The surface that the binder covers is a long, largely helical face of a mobilization protein from Bifidobacterium. Aliphatic and aromatic side chains run along it, interspersed with asparagines, and a short loop closes one end.

Target sequence: MGWVSGRHRGVRKTITFSDEEWAQLQETYALVKADAPYMDFGRFARSLLLDGHVTTIKVATDPAKINREIRRIGQNINQIAHQANVSKSVTREQLRAVEDEMRTLNDMFYRLVEQYADAVLEGQ

The starting design is a minibinder of 68 residues that the model cannot place reliably on the target.

Starting sequence: MKKELKKLLKEVKEANKKVKELFKRIDEGNDEEAIKELIKLIKEALKKFSKLLDKIEEEKKKEKKKSS

In silico complex, binder last:
Amino acid sequence: MGWVSGRHRGVRKTITFSDEEWAQLQETYALVKADAPYMDFGRFARSLLLDGHVTTIKVATDPAKINREIRRIGQNINQIAHQANVSKSVTREQLRAVEDEMRTLNDMFYRLVEQYADAVLEGQ
Amino acid sequence: MKKELKKLLKEVKEANKKVKELFKRIDEGNDEEAIKELIKLIKEALKKFSKLLDKIEEEKKKEKKKSS
């Protein structure tokens, strides 16, 4: 097996926090991780640093983009339902397609929760 | 909005639990009824998600009016 270096993260920086700052950050991370258990701290931290402050002021959520994705998922699910109804059975490929669409939907939901959490942090 | 998001989170968690049970049934055998129910649950989840987005869009419009 080979691993693929599809993303290059070679820059390391150190950030220091007071005990209070660290406690607040950990509380926020715990809230997000409760409903997004695959979210590691690095991914969470990068999301806040890159988008949290600027995004919450100007563009906190992009409902039009999310609606387009929801429409796309709905069309794909309808297609799979039609194919399953015609064939009188469900193939492994159709089941995997449903699983993939569920994963995409869950990812979008958890990203929305992240953006809502950022808005709450800004309000403090 | 925080209250509505909490309610939706609870509903999504319950739906995901049912989905896991349905996947188990399908994995044990090719259960046509289980897959039909699974597709129905996903469509219902999509509707709820769209409804939440509509409410978020409405709240954004209200905030824009207040902040101007």

All structures and effects described here come from computation, not from experiment. Each variant mutates the parent, meaning the best binder so far.

## Variant 1: Leu8, Val12, Asn16, Leu52

The mutations are Leu8→Tyr, Val12→Ala and Asn16→Gln in the binder's first helix and Leu52→Gly in its second. The old residues have no assignable contacts. The variant ranks worse and is dropped. It too lacks a reliable placement, so contacts cannot explain the result, although glycine generally weakens helices.

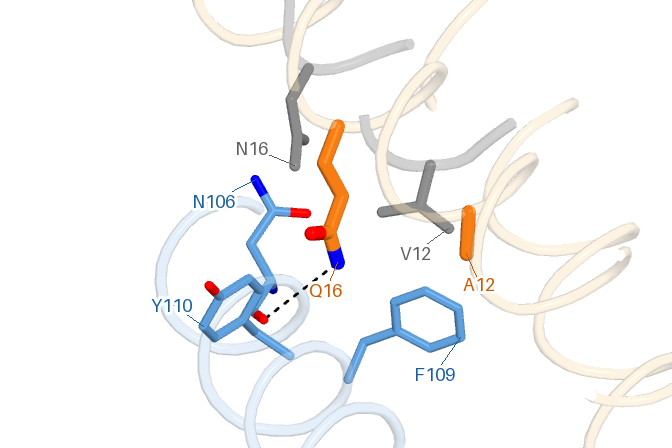
Asn16→Gln and Val12→Ala near target Asn106, Phe109 and Tyr110, with the old binder laid onto the new pose, old side chains gray, new ones orange and target residues blue. Throughout, dashed lines are the polar contacts of just the one model drawn; the text counts only contacts that most of the models share.

## Variant 2: Lys60

Lys60→Met replaces a residue with no assignable partner late in the second helix. This mutation alone scores far above the start and is kept. The binder now has a defined placement, with Met60 just brushing target Leu112 and Tyr116. An uncharged chain may suit these hydrophobic neighbors, but such light contact hardly explains so large a gain.

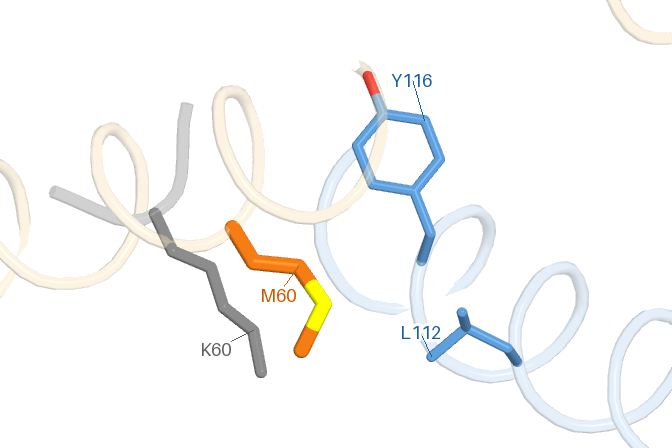
Lys60→Met beside target Leu112 and Tyr116, with the old binder laid onto the new pose.

## Variant 3: Leu8, Ala15, Lys36

Leu8→Phe, Ala15→Tyr and Lys36→Phe put rings at positions without lasting target contact. The variant ranks better and becomes the parent. Phe8 lies against target Asn106, Phe109 and Tyr110, Tyr15 against target Met102, and Phe36 against target Ala84 and Asn85. The rings probably bury surface that the old side chains left open, though none can be credited separately.

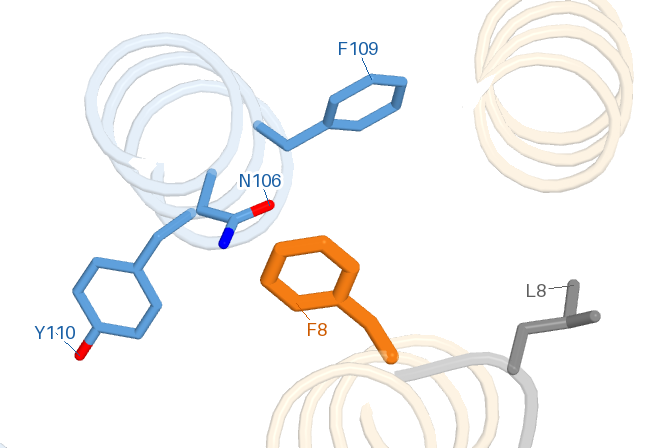
Leu8→Phe beside target Asn106, Phe109 and Tyr110, with the old binder laid onto the new pose.

## Variant 4: Met1, Val12, Phe23, Leu41

Met1→Leu, Val12→Ile, Phe23→Leu and Leu41→Thr come together. In the parent, Met1 meets target Tyr116, Val12 meets target Asn106, Phe23 covers target Leu95, Arg96 and Glu99, and Leu41 has no steady partner. The result falls far below the parent. Leu23 no longer reaches target Arg96, and Ile12 only grazes target Asn106. Lost coverage may contribute, as may threonine's poorer helix propensity.

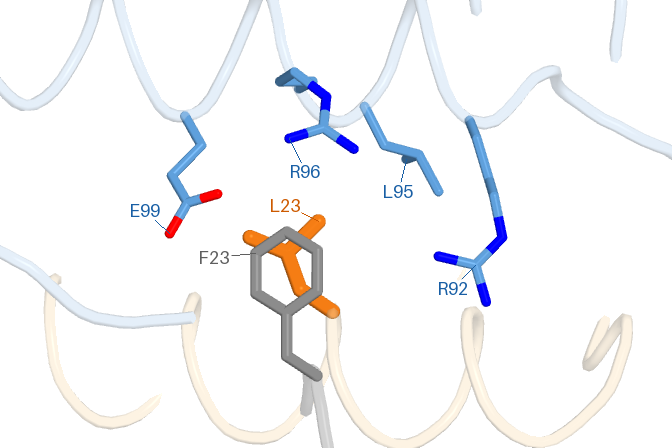
Phe23→Leu near target Arg92, Leu95, Arg96 and Glu99.

## Variant 5: Phe23, Ile56, Glu63

Phe23→Pro replaces the same ring, alongside Ile56→Tyr and Glu63→Met. Ile56 rests on target Phe109 and Leu112, and Glu63 on target Tyr116 and Val120. By the model, this variant is far less likely to bind. No dependable placement remains, plausibly because proline disrupts the backbone hydrogen bonding of the first helix.

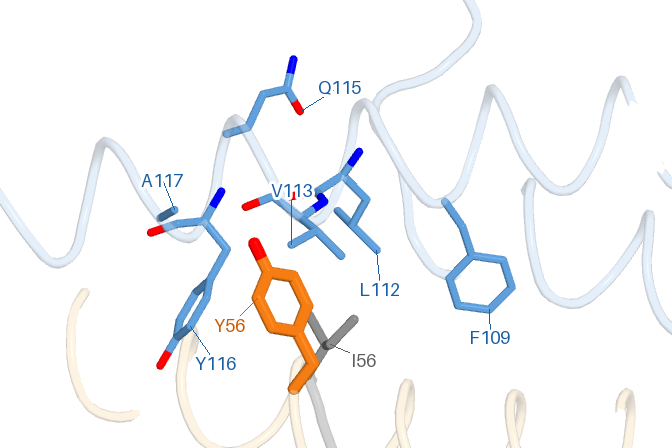
Ile56→Tyr near target Phe109, Leu112 and Tyr116, with the variant laid onto the parent's pose.

## Variant 6: Leu5, Lys43, Leu53

The mutations are Leu5→Met, Lys43→Glu and Leu53→Ile. Leu5 touches target Tyr110 and Val113, while Lys43 touches target Ile77 and hydrogen-bonds to target Asn78. Leu53 sits among target Pro63, Ile66, Asn67 and Phe109. The variant ranks far worse, and its position becomes uncertain. Charge reversal at 43 and branching near the backbone at 53 are both possible causes.

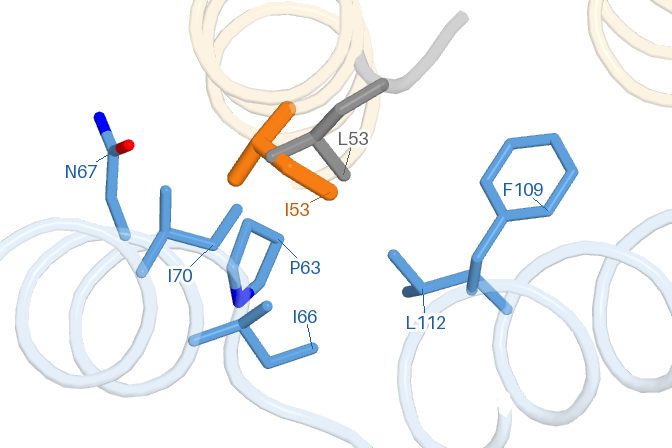
Leu53→Ile near target Pro63, Ile66, Asn67 and Phe109.

## Variant 7: Val19, Ile39, Lys43, Leu53

Lys43→Gly and Leu53→Trp revisit those sites, joined by Val19→Ile and Ile39→Leu. Val19 contacts target Glu99, and Ile39 contacts target Ile77, Ile80 and Ala81. This combination scores far below the parent and gives no trustworthy complex. Glycine has no side chain to bond with target Asn78, and tryptophan may be too bulky for its site.

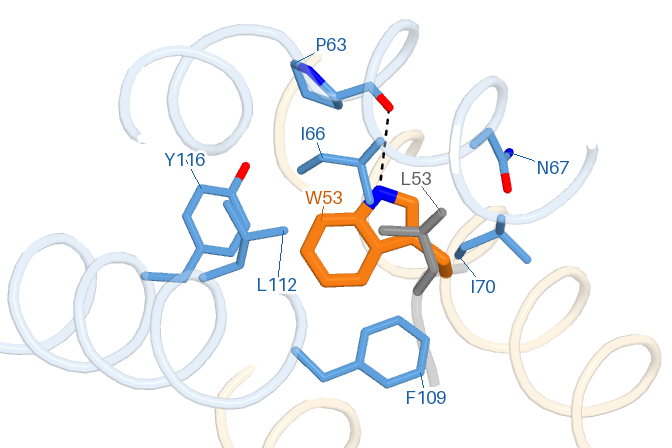
Leu53→Trp near target Pro63, Ile66, Asn67 and Ile70.

## Variant 8: Leu5, Leu53, Glu59, Met60

Leu5→Trp, Leu53→Tyr, Glu59→Phe and Met60→Tyr replace two interface leucines and two residues lying against target Tyr116. Binding is predicted to be far less likely. The model cannot settle the binder in place, perhaps because the added rings crowd this end of the interface.

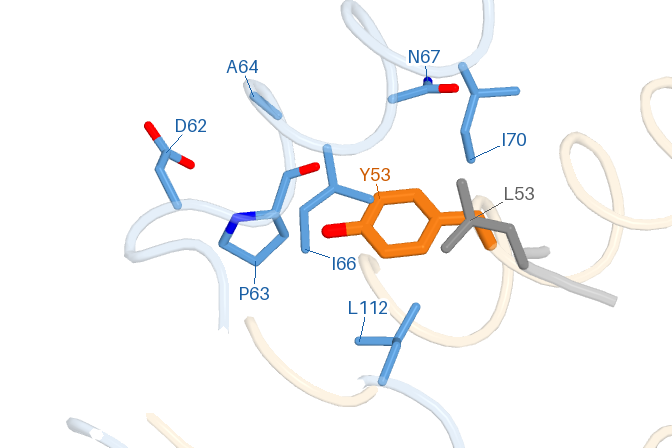
Leu53→Tyr near target Asp62, Pro63, Ile66 and Asn67.

## Variant 9: Met1, Ile39, Leu53

Met1→Tyr, Ile39→Met and Leu53→Ile alter residues that touch the target around Tyr116, Ala81 and Ile66, respectively. The variant ranks far worse, with no reliable contacts to interpret. It shares Leu53→Ile with variant 6, which casts suspicion on isoleucine's shape without isolating it.

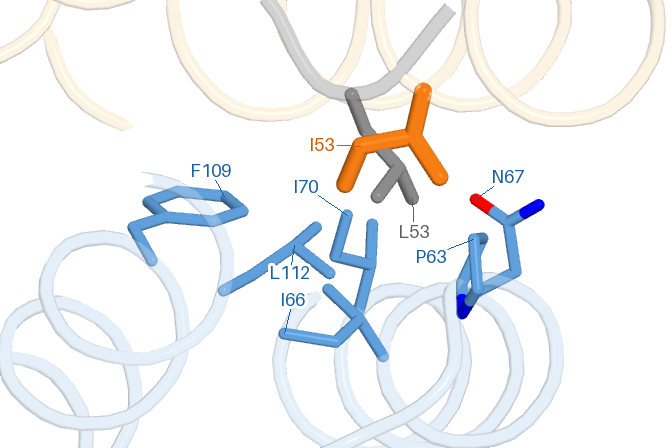
Leu53→Ile near target Ile66, Ile70, Phe109 and Leu112.

## Variant 10: Lys2, Tyr15, Glu32

Here the mutations are Lys2→Arg, Tyr15→Phe and Glu32→Ser. Lys2 has no regular partner, Tyr15 rests on target Met102, and Glu32 forms a salt bridge with target Lys88. The variant scores below the parent. Arg2 reaches target Val120 and Phe15 keeps the methionine contact, but Ser32 disengages. The lost charge pair is a likely cost, though the missing tyrosine hydroxyl may also matter.

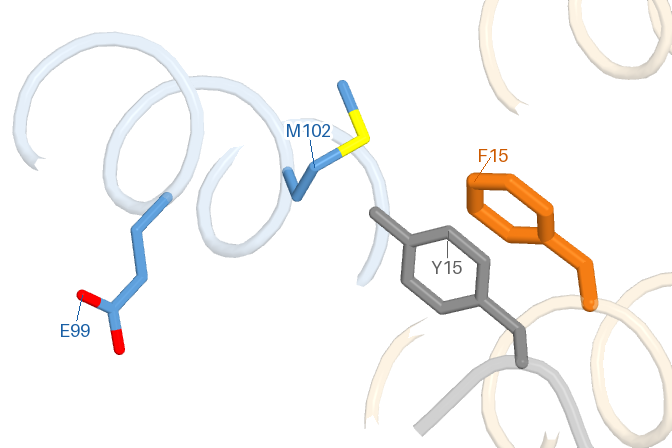
Tyr15→Phe beside target Glu99 and Met102.

## Variant 11: Phe23, Asp27, Leu53

Phe23→Tyr and Leu53→Tyr change the residues over target Leu95 and Ile66, while Asp27→Ser replaces the salt-bridge partner of target Arg92. The model rates binding far less likely and finds no secure placement. Serine cannot preserve the charge pair, and either tyrosine may fit poorly.

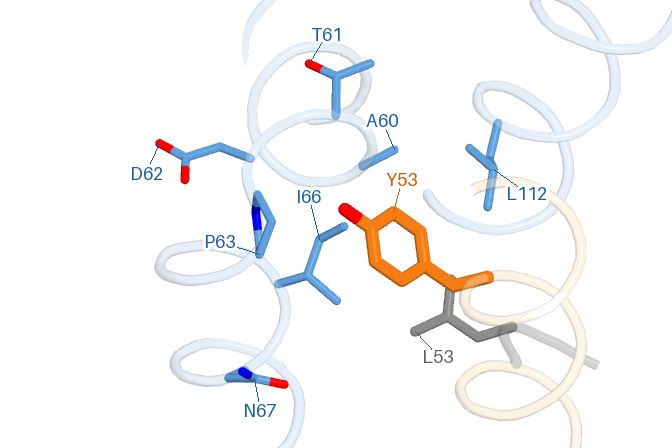
Leu53→Tyr near target Pro63, Ile66, Asn67 and Leu112.

## Variant 12: Val12, Ile35, Ile42, Lys43

This variant combines Val12→Ile, Ile35→Ala, Ile42→Thr and Lys43→Gln. Val12 touches target Asn106, Ile35 target Leu95, and Ile42 target Ile77, Val98 and Met102, while Lys43 bonds to target Asn78. It scores above the parent and replaces it.

Ile12 now meets target Phe109 and Tyr110, and Ala35 fits against target Val90 and Leu95. Thr42 stays on target Ile77 and Met102, Gln43 preserves the hydrogen bond, and binder Asn16 gains one to target Asn106. Smaller side chains on the second helix may let the binder seat more closely. Val12→Ile also occurs in the much poorer variant 4, so it does not ensure a gain.

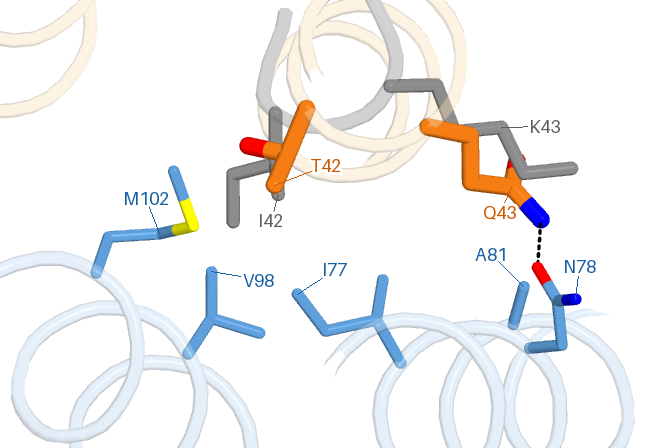
Ile42→Thr and Lys43→Gln near target Ile77, Asn78, Val98 and Met102.

## Variant 13: Ala35, Phe36, Met60, Lys65

Ala35→Ile and Phe36→Lys restore starting residues, accompanied by Met60→Gln and Lys65→Ala. Ala35 adjoins target Val90 and Leu95, and Phe36 covers target Ala84, Asn85 and the loop from Lys88 to Val90. Met60 touches target Pro63 and Tyr116, while Lys65 is unengaged. The variant ranks far worse and loses its defined placement. Removing hydrophobic contacts at both ends of the interface is a plausible cause.

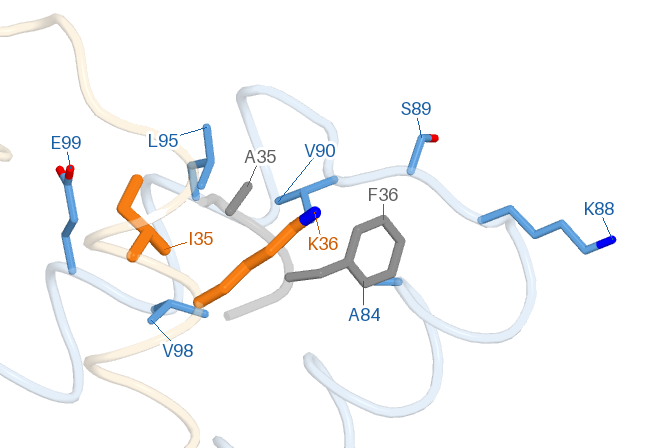
Phe36→Lys and Ala35→Ile near target Ala84, Lys88, Val90 and Leu95.

## Variant 14: Asn16, Leu46, Phe49, Leu53

The mutations are Asn16→Trp, Leu46→Gln, Phe49→Asn and Leu53→Ala. Asn16 bonds to target Asn106, Leu46 touches target Ile70 and Met102, Phe49 meets target Phe109, and Leu53 meets target Pro63, Ile66 and Asn67. The variant ranks about level with the parent, which is retained.

The binder shifts. Trp16 covers target Glu99, Met102 and Arg103 and bonds to target Asn106, while Gln46 bonds to target Asn78. Asn49 touches target Leu105 and Phe109, and Ala53 target Ile70 and Phe109. The new interactions apparently offset the loss of larger hydrophobic side chains.

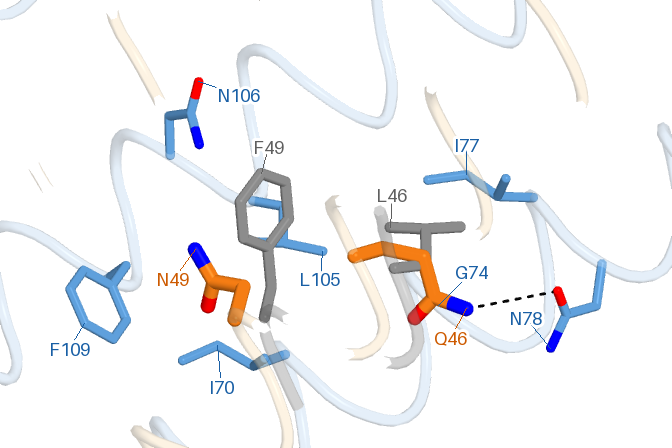
Leu46→Gln and Phe49→Asn near target Ile77, Asn78, Leu105 and Phe109, with the old binder laid onto the new pose.

## Variant 15: Leu5, Val19, Glu57

Leu5→Met, Val19→Glu and Glu57→Asp are made together. Leu5 lies on target Tyr116, Val19 has no persistent contact, and Glu57 touches target Pro63 and Ala64. By the model, the variant is more likely to bind, and it becomes the parent. Met5 spans target Leu112 and Tyr116, Glu19 skims target Glu99 and Met102, and Asp57 keeps target Pro63. Binder Lys2 gains a backbone hydrogen bond with target Tyr116. Flexible methionine may fill this hydrophobic patch better, though its effect is not isolated.

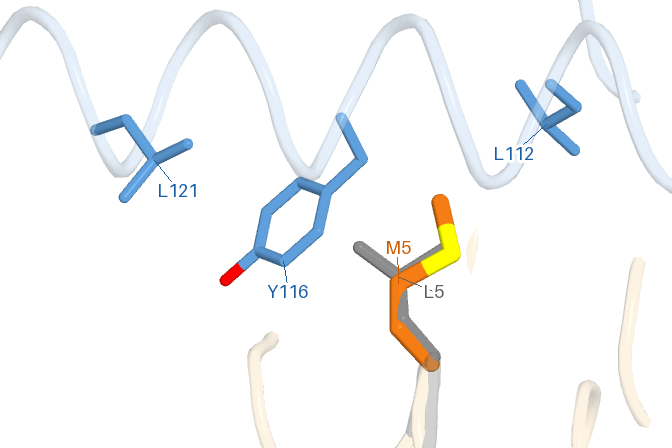
Leu5→Met near target Leu112, Tyr116 and Leu121.

## Variant 16: Phe8, Leu9, Thr42, Phe49

Phe8→Glu, Leu9→Met and Phe49→His change residues that jointly cover target Phe109, Tyr110 and Val113. Thr42→Ile changes one touching target Ile77, Val98 and Met102. The variant scores far below the parent. Met9 and Ile42 keep their partners, but Glu8 loses target Val113. His49 bonds to target Asn106 as binder Asn16 lets go, and binder Glu19 sits close to the like-charged target Glu99. Placing a carboxylate against target Phe109 is probably costly, since a charge must shed water to lie there.

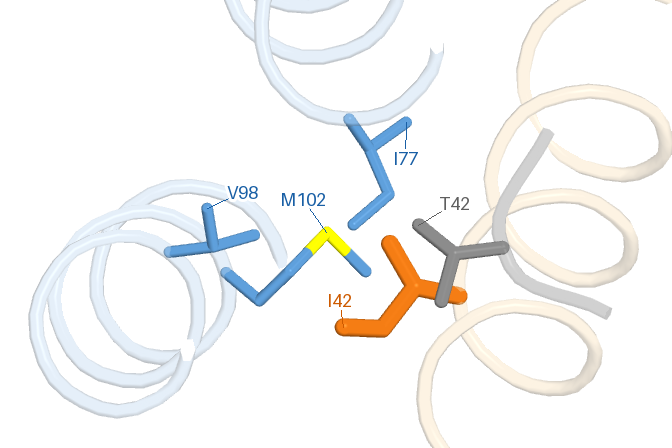
Thr42→Ile beside target Ile77, Val98 and Met102.

## Variant 17: Lys2, Phe36, Leu53

Lys2→Pro, Phe36→Ala and Leu53→Phe affect the backbone bond with target Tyr116, the cover over the target loop, and the contacts around target Ile66. The ranking is far worse. Pro2 touches the tyrosine without bonding, and Ala36 falls out of contact. Phe53 additionally reaches target Ile70 and Leu112, but binder Phe49 loses target Phe109. Uncovering the loop is a likely cost, and the larger ring may disturb nearby packing.

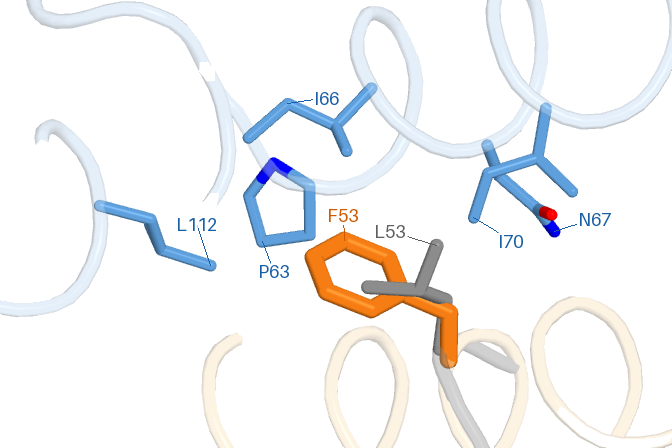
Leu53→Phe near target Pro63, Ile66, Ile70 and Leu112, with the old binder laid onto the new pose.

## Variant 18: Phe8, Tyr15, Thr42, Lys66

Phe8→Leu, Tyr15→Phe, Thr42→Ile and Lys66→Ala are combined. Phe8 lies on target Phe109 and Val113, Tyr15 and Thr42 both meet target Met102, and Lys66 has no steady partner. The variant ranks worse. Leu8 loses target Val113 and Ile42 loses target Val98, while Phe15 keeps its contact. Thinner packing may explain the decline, despite the nonpolar replacements.

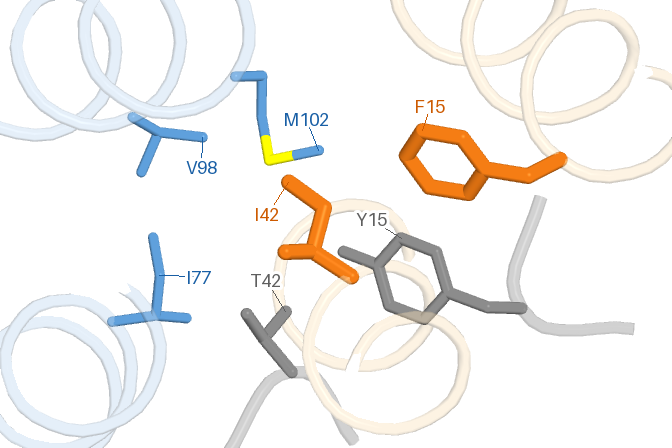
Thr42→Ile and Tyr15→Phe near target Ile77, Val98 and Met102.

## What the target wants

The best design is variant 15, which ranks far better than the start and has a confidently predicted interface. It accumulates the mutations of variants 2, 3, 12 and 15.

Final sequence: MKKEMKKFLKEIKEYNKKEKELFKRIDEGNDEEAAFELIKLTQEALKKFSKLLDKIDEEMKKEKKKSS

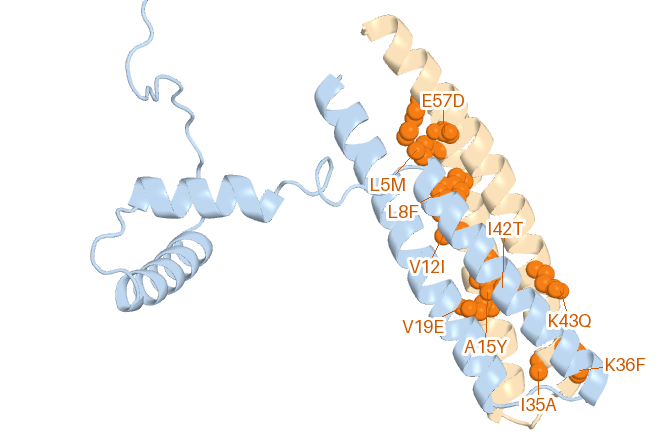
The final complex, with the target pale blue, the binder pale orange and side chains that differ from the start as orange spheres.

The predictions favor hydrophobic coverage along the whole face. On the binder's first helix, Met5, Phe8, Leu9 and Ile12 cover the target patch from Phe109 to Tyr116, while the rings of Tyr15 and Phe23 lie over target Met102 and Glu99. On the second, they favor aromatic Phe36 at the target loop, small Ala35 and Thr42 nearby, and Leu53 beside target Ile66. Methionine over lysine at binder position 60 is the only preference established by a single mutation.

The target's asparagines are matched by polar partners: binder Asn16 for Asn106, binder Gln43 for Asn78, and binder Ser50 and Asp54 for Asn67.

With the caution that these changes occur in combinations, the predictions disfavor charge at binder position 8, loss of the ring at 8, 23 or 36, and proline or glycine within the helices. They also disfavor isoleucine or an aromatic residue at 53, where alanine is tolerated in one rearranged interface.